The binder covered a surface of a HicB family antitoxin from a Verrucomicrobiales bacterium, made up of one face of a helix, a short strand and the adjoining loops. Hydrophobic side chains ran through the middle of this patch, with mostly acidic and polar ones around its rim.

Target sequence: MKKTELKAKAARYVKIVEWSDEDRCFVGTCPGLMFGGVHGTDEAKVYAELCQATEEVISLMESEGHRLPPGTAKPSYSGKVLLRLEPAVHQRLALQAQGNGESLNAFLTRKLVAG

Starting 80-residue minibinder: MSVLEEVRERLKNAKYVILHRLEDDILVIVVDGKKYSLKASDEELKEILKDFAKEFPGAPSLKELLSLPKEGPVLLSRKR

In silico complex, binder last:
């Protein structure tokens, strides 16, 4: 497997580095891909070791013929946004959308994309 | 040098090790980028895990290893 392909696959998994009061060090984990983690007092080094370990785990699983688990890192957005508007503004936009024969969502989407 | 002796030597300076149980009697170990596959009885696995516990104080016991899902590798590292 090419190194660039392996790095792209590893990017699909959230990596968490956080301080542990219990362990008195940083702990790096990759939930959904592997159990356990890496430890260390240098946060940046823990993250670098975690990235390397993640690539090694992916390489291992593929060499064993296992499918990788679903990616956990989000590039996806729900497309849902809550807007809180003054009542008068809300009414004006709703009437403008009706005047155009559009739903309020369609009207607002077009306005927002145009900038 | 046997596979297990080589693994023990590499564990002395490794920052982390990856363990993956494929079958009840097959343990895969990745250390220093090297992959080792061991077919071992329950008693042999106990001894191997004792060796890991000496180097990595989070290493699972045999009972704990057998209770983990086989699909997930385990990452062990030193606390520093």
């Amino acid at each position: 497997m090419k190194k660039t392909e392996l790095k792209a696959k590893a990017a699909r998994y959230v990596k968490i580095v956080e301080w542990s009061d219990e362990d008195r060090c940083f702990v790096g984990t990759c939930p959904g891909l592997m159990f356990g983690g890496v430890h260390g007092t240098d946060e940046a080094k823990v993250y670098a070791e975690l990235c390397q370990a993640t690539e090694e785990v992916i390489s291992l699983m593929e060499s064993e013929g296992h499918r990788l688990p679903p990616g956990t890192a989000k590039p996806s957005y729900s497309g849902k946004v809550l807007l809180r508007l003054e009542p008068a503004v809300h009414q004006r936009l709703a009437l403008q959308a009706q005047g155009n024969g559009e739903s309020l969502n369609a009207f607002l989407t077009r306005k927002l994309v145009a900038g | 040098m046997s596979v297990l002796e080589e693994v023990r030597e590499r564990l002395k300076n490794a920052k982390y090790v990856i363990l993956h149980r494929l079958e009840d009697d097959i343990l895969v170990i990745v250390v220093d980028g090297k992959k080792y596959s061991l077919k071992a009885s329950d008693e042999e696995l106990k001894e191997i895990l004792k060796d890991f516990a000496k180097e990595f104080p989070g290493a699972p016991s045999l009972k704990e290893l057998l209770s983990l899902p086989k699909e997930g590798p385990v990452l062990l590292s030193r606390k520093r």

All structures and binding outcomes were computed, and none was checked by experiment. Each mutant was made from the baseline, the best design up to that point, and compared with it. Mutations always refer to the binder.

The first mutant was Lys15Tyr+Leu22Glu+Leu75Ser. Lys15 had formed a salt bridge with target Glu49, Leu22 had rested against target Glu64, and Leu75 had packed on target Met34, Gly37, Val38 and Ala53. Predicted affinity stood below that of the baseline. Tyr15 could not keep the salt bridge, and Glu22 put a negative charge beside target Glu64. Ser75 retained the backbone hydrogen bonds to target Phe35 and Gly37 but no longer reached Val38 or Ala53. Any of these changes could have contributed.

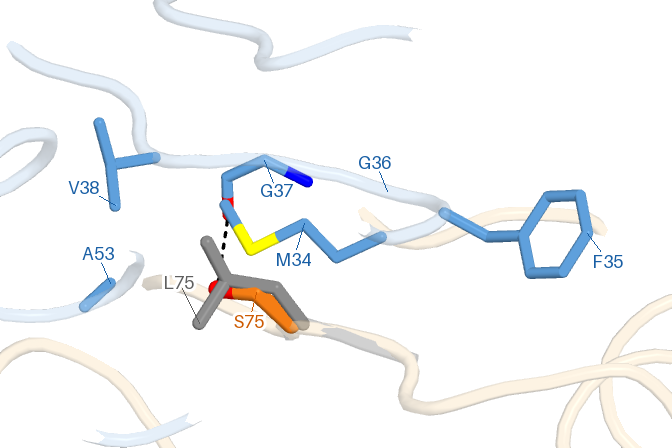
Leu75Ser near target Met34, Phe35, Gly37, Val38 and Ala53, with the old side chain gray, the new one orange and target residues blue. Here and below, any dashes link polar atoms that lie close in one sampled model; a bond that most other predictions lack is treated as absent in the text.

In His20Arg+Pro69Asp+Glu71Ile, the original histidine had touched target Leu60 and hydrogen-bonded to Glu64, the proline had lain on target Phe35, and the glutamate had grazed target Met61. The mutations left an equally good binder in the prediction, and the baseline was kept. Arg20 formed a salt bridge with target Glu64 and a hydrogen bond with His66, whereas Asp69 and Ile71 made no lasting contact. Gains and losses may have cancelled.

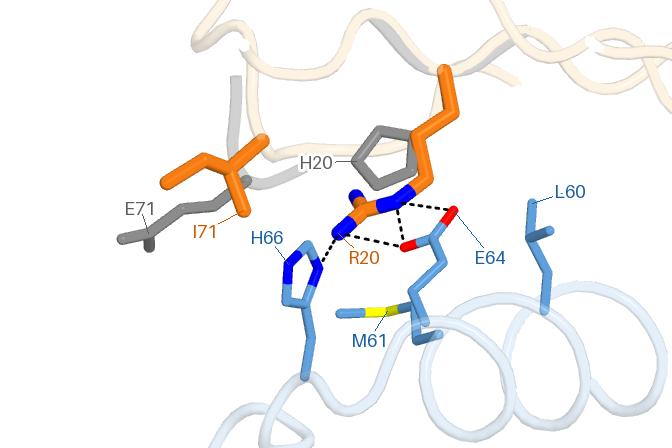
His20Arg and Glu71Ile with target Leu60, Met61, Glu64 and His66.

Pro73Ile+Leu75Glu altered two residues whose backbones bonded to target Phe35. Pro73 had also packed on target Val57 and Met61, and Leu75 on the neighboring hydrophobic patch. The pair was predicted to be strongly affinity-reducing. No reliable binding pose emerged, so new contacts could not be assigned. Burying a carboxylate among nonpolar groups is costly, and losing the rigid proline may also have loosened the approach to the binder's strand.

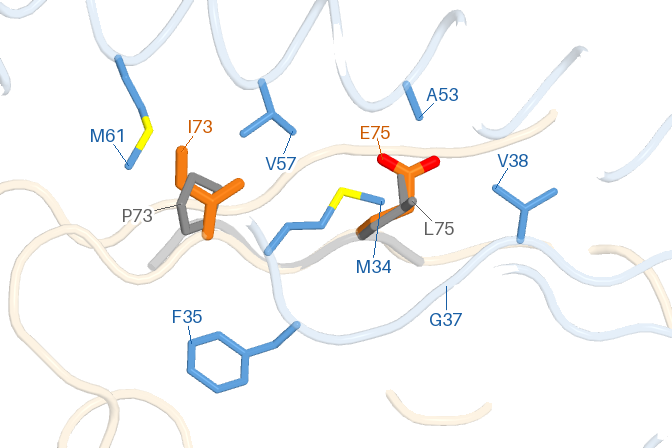
Pro73Ile and Leu75Glu with target Met34, Phe35, Val38, Ala53, Val57 and Met61.

Val3Lys+Lys15Arg+Ala40Glu changed two positions without steady target contacts, along with the lysine that paired with target Glu49. The models seemed to leave affinity where it was, and the baseline was retained. Arg15 preserved the salt bridge but approached the like-charged target Lys45, while Lys3 and Glu40 stayed clear of the target. Either basic residue could apparently serve Glu49.

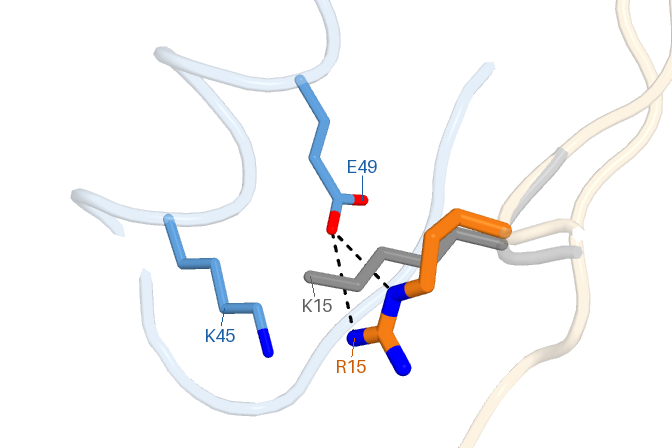
Lys15Arg with target Lys45 and Glu49.

Tyr16Trp+Val30Ala came next. Tyr16 had packed on target Val38, Ala53 and Glu56 and hydrogen-bonded to Gln52 and Glu56, while Val30 had touched target Leu60. The mutant was predicted to be on par with the baseline and was not adopted. Trp16 kept the bond to target Glu56 and traded Val38 for packing on Glu49 and Gln52, and Ala30 still reached Leu60. Much of the original interface thus survived, which may explain the tolerance.

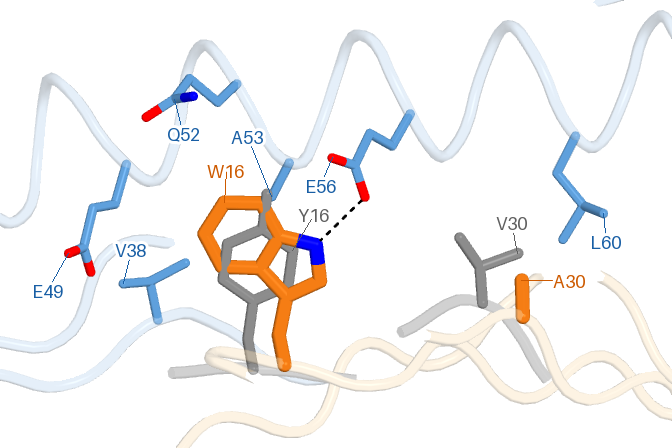
Tyr16Trp and Val30Ala with target Val38, Glu49, Gln52, Ala53, Glu56 and Leu60.

Ala53Val+Pro57Tyr+Gly72Ala involved a binder helix position and a loop proline, neither in steady contact, and a loop glycine that only brushed target Phe35. Computed affinity rose above that of the baseline, and this mutant took its place. Tyr57 packed on target Asp23 and His39, Ala72 settled against target Phe35, and Val53 remained out of contact. The added packing at both ends of the target's strand plausibly helped, although the mutations were not tested separately.

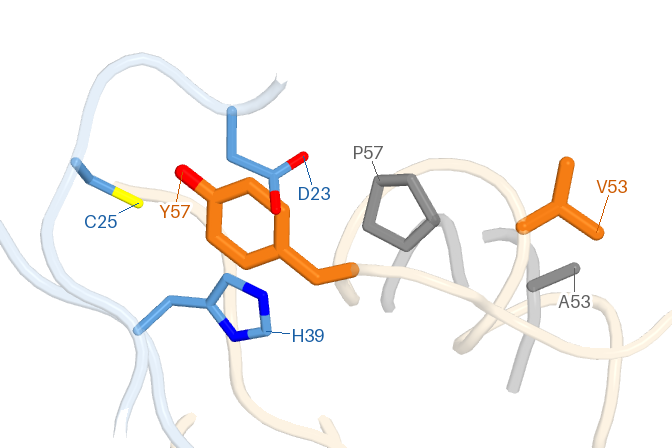
Pro57Tyr and Ala53Val, shown with target Asp23, Cys25 and His39.

In the new baseline, His20 hydrogen-bonded to target Glu64 and Glu71 lay against target Phe35. His20Phe+Glu71Ile left a weaker predicted binder. Phe20 spread over target Leu60, Met61, Glu64 and His66 without hydrogen bonding, and Ile71 touched His66 instead of Phe35. Because Glu71Ile had earlier been tolerated alongside Arg20, the result suggested that position 20 benefited from donating a hydrogen bond to target Glu64.

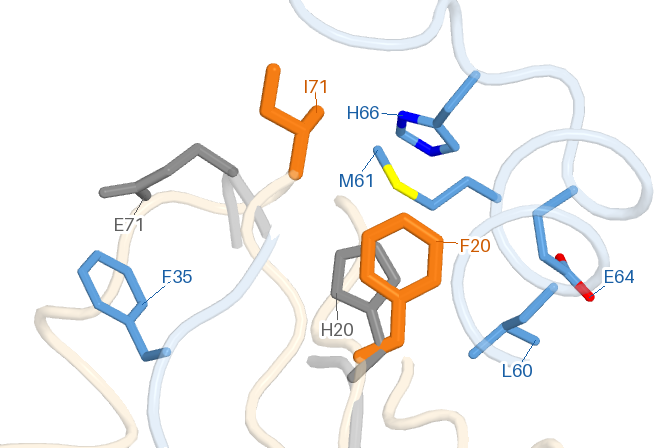
His20Phe and Glu71Ile with target Phe35, Leu60, Met61, Glu64 and His66.

His20Glu+Ser77Arg replaced the same histidine and a strand serine that had packed on target Val38 and hydrogen-bonded to the backbone and side chain of His39. In the modelled complex, this change reduced affinity sharply. Glu20 bonded to target His66 instead of Glu64. Arg77 gained a salt bridge with target Asp23 and broader packing but lost the bonds to His39. An acid probably suited the Glu64 region poorly, and the long arginine could not reproduce the serine's close-range bonding.

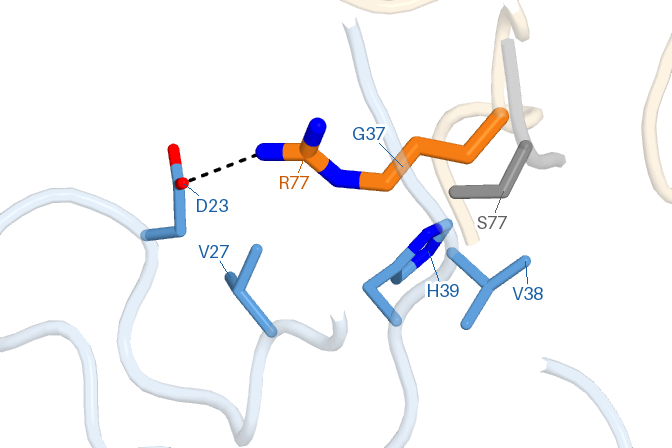
Ser77Arg with target Asp23, Val27, Gly37, Val38 and His39.

Tyr16Trp+Tyr57Phe exchanged two tyrosines, the former touching target Ala53 and Glu56 and the latter target Asp23 and His39. Predicted affinity appeared to be lower. Trp16 again bonded to target Glu56, and Phe57 kept the tyrosine's packing partners, so the contacts offered no clear explanation. As Trp16 had been tolerated in another combination, the hydroxyl of Tyr57 may have mattered beside these polar residues.

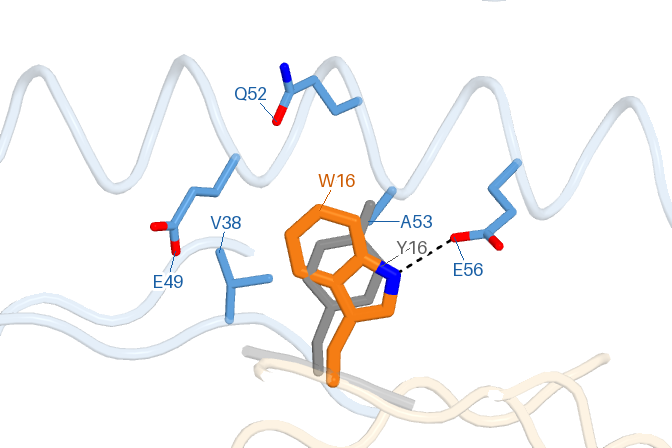
Tyr16Trp with target Val38, Glu49, Gln52, Ala53 and Glu56.

In Glu71Met+Val74Tyr+Leu75Tyr, the first two positions had rested on target Phe35, and Leu75 had filled the space between target Met34, Gly37, Val38 and Ala53. The mutant was predicted to be a poorer binder than the baseline. Met71 and Tyr74 stayed on Phe35, while Tyr75 left target Gly37 and reached Val57. Binder Tyr16 lost target Ala53, and binder Ser77 lost its bond to the target His39 backbone, suggesting that the larger ring displaced its neighbors.

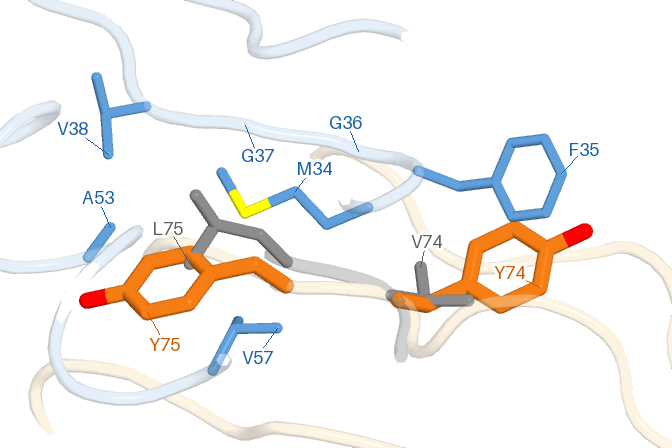
Val74Tyr and Leu75Tyr with target Met34, Phe35, Gly37, Val38, Ala53 and Val57.

Ile18Val+Pro69Val+Glu71Leu shortened a strand residue that had packed on target Glu56 and Val57 and replaced two loop residues lying on target Phe35. Modelled affinity fell below that of the baseline. Val18 reached only target Val57, Val69 lost contact, and Leu71 remained on Phe35. Thinner packing against the target helix was a plausible cause, though the loop mutations may have shared in the effect.

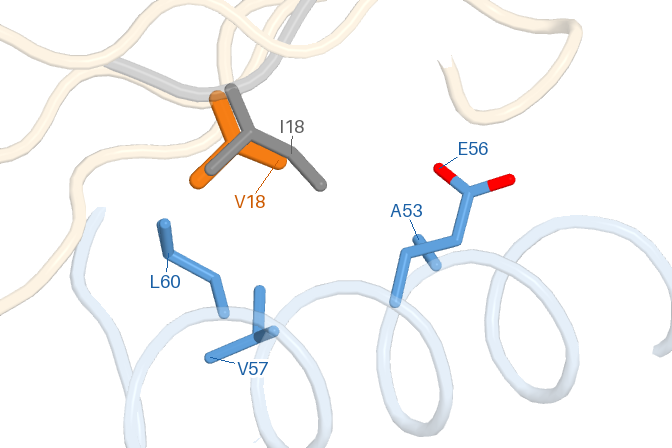
Ile18Val with target Ala53, Glu56, Val57 and Leu60.

Pro69Leu+Leu75Trp removed the proline from target Phe35 and enlarged the leucine beside target Val38 and Ala53. The result was expected to be a weaker binder. Leu69 made no steady contact. Trp75 kept the leucine's partners and extended to target Glu56 and Val57, but binder Tyr16 and Ser77 lost the same interactions as with Tyr75. This recurrence suggested that extra bulk at position 75 came at the expense of adjacent contacts.

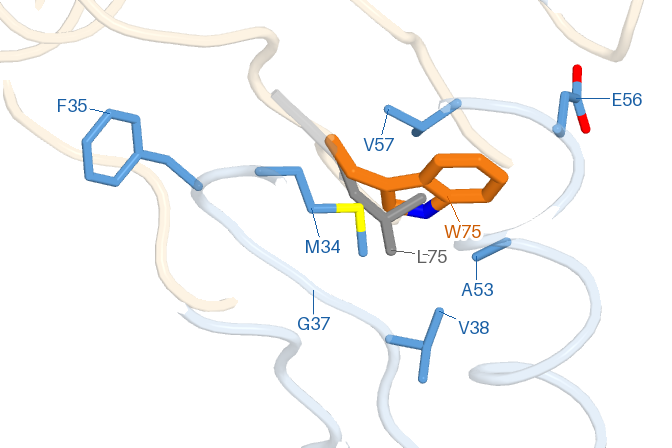
Leu75Trp with target Met34, Gly37, Val38, Ala53, Glu56 and Val57.

Tyr57Leu+Ala72Ile+Leu75Met affected the tyrosine on target Asp23 and His39, the alanine on target Phe35, and the central leucine. The combination was computed to reduce affinity greatly. Leu57 kept only target His39, Ile72 added target Met34, and Met75 matched the leucine's contacts. These modest differences did not account for so large a drop, although the missing aromatic ring, crowding at position 72 or the flexibility of methionine could have played a part.

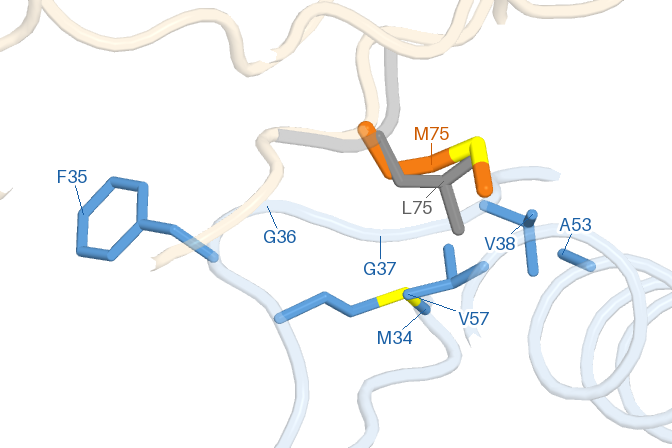
Leu75Met with target Met34, Phe35, Gly37, Val38, Ala53 and Val57.

Lys15Arg+Arg80Gln changed two loop residues that, in this baseline, made only glancing contact with target Glu49. The prediction seemed to put affinity higher, and the mutant became the baseline. Arg15 formed a salt bridge with target Glu49 and a hydrogen bond to the His39 backbone, despite the nearby target Lys45, while Gln80 made no steady contact. Arg15 had lacked that hydrogen bond in the earlier, neutral mutant, so any benefit probably depended on its surroundings, possibly including the removal of Arg80.

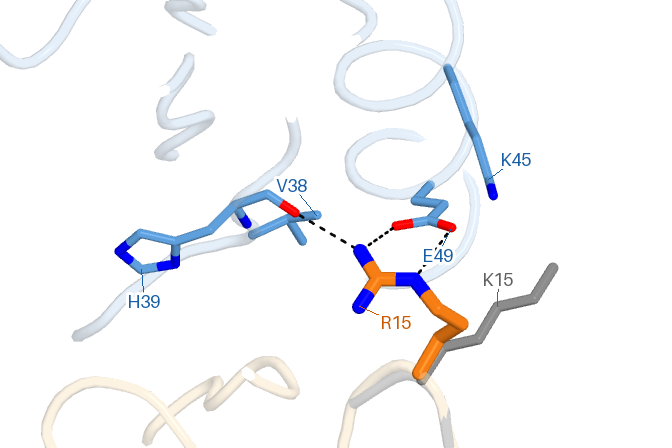
Lys15Arg with target Val38, His39, Lys45 and Glu49.

Leu11Val+Asp25Gly+Ala72Gly altered two positions out of contact with the target and reverted the alanine on target Phe35. The mutant was likely a poorer binder than the baseline, by prediction. Gly72 hardly reached Phe35, and binder Pro69 lost its contact there too. This was consistent with a small side chain steadying the loop, although Val11 and Gly25, still out of contact, might have affected the binder's fold.

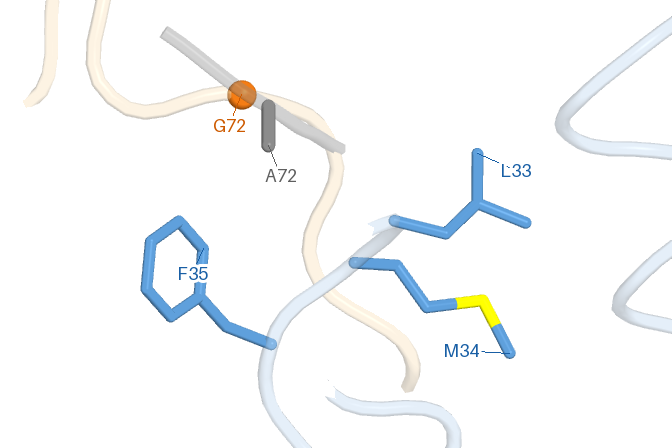
Ala72Gly with target Leu33, Met34 and Phe35.

In Lys35His+Val74Ile, the lysine had packed on target Leu60 and hydrogen-bonded to Ser63, and the valine had touched target Phe35. Predicted affinity stood below that of the baseline. His35 kept Leu60 but lost Ser63, Ile74 stayed on Phe35, and binder Val28 slipped off Leu60. The shorter histidine may have been unable to span the distance to the serine.

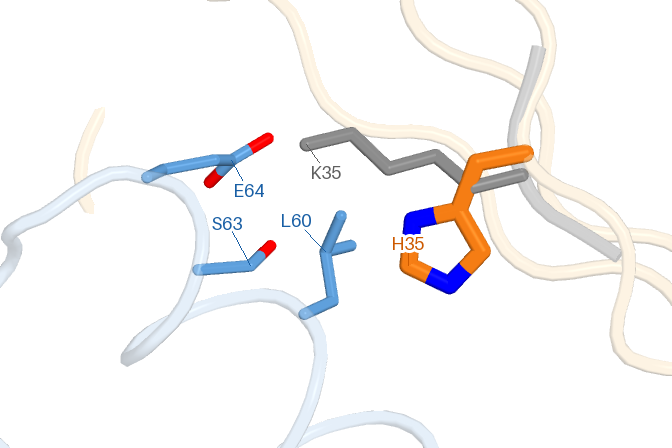
Lys35His with target Leu60, Ser63 and Glu64.

The best design overall carried Lys15Arg+Ala53Val+Pro57Tyr+Gly72Ala+Arg80Gln. It was predicted to bind far better than the starting design, with a confidently modelled interface.

Final sequence: MSVLEEVRERLKNARYVILHRLEDDILVIVVDGKKYSLKASDEELKEILKDFVKEFYGAPSLKELLSLPKEAPVLLSRKQ

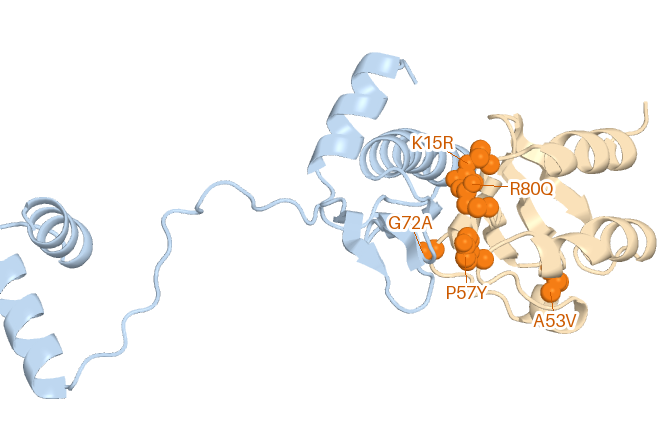
The final complex, with the target pale blue, the binder pale orange and side chains that differ from the start as orange spheres.

Although mutations were tested only in combination, the predictions favored a binder strand held by backbone hydrogen bonds to target Phe35 and Gly37, with Pro73 leading into it, Leu75 fitting against target Val38 and Ala53, and a small hydroxyl at position 77 bonding to target His39. Every mutant that replaced Leu75, whether with a polar, charged, aromatic or more flexible residue, fared worse. Alanine at position 72 was preferred beside target Phe35, and tyrosine at position 57 against target Asp23 and His39.

Along the target helix, the models favored an aromatic hydrogen-bond donor at position 16 for Glu56, isoleucine at 18 on Val57, and lysine at 35 lying across Leu60 to reach Ser63. The acidic rim was best met by arginine at position 15, facing target Glu49, and by histidine or arginine at 20, facing target Glu64. The predictions argued against placing acids near Glu64 or in the hydrophobic center, and against larger side chains that gained packing at the cost of existing hydrogen bonds.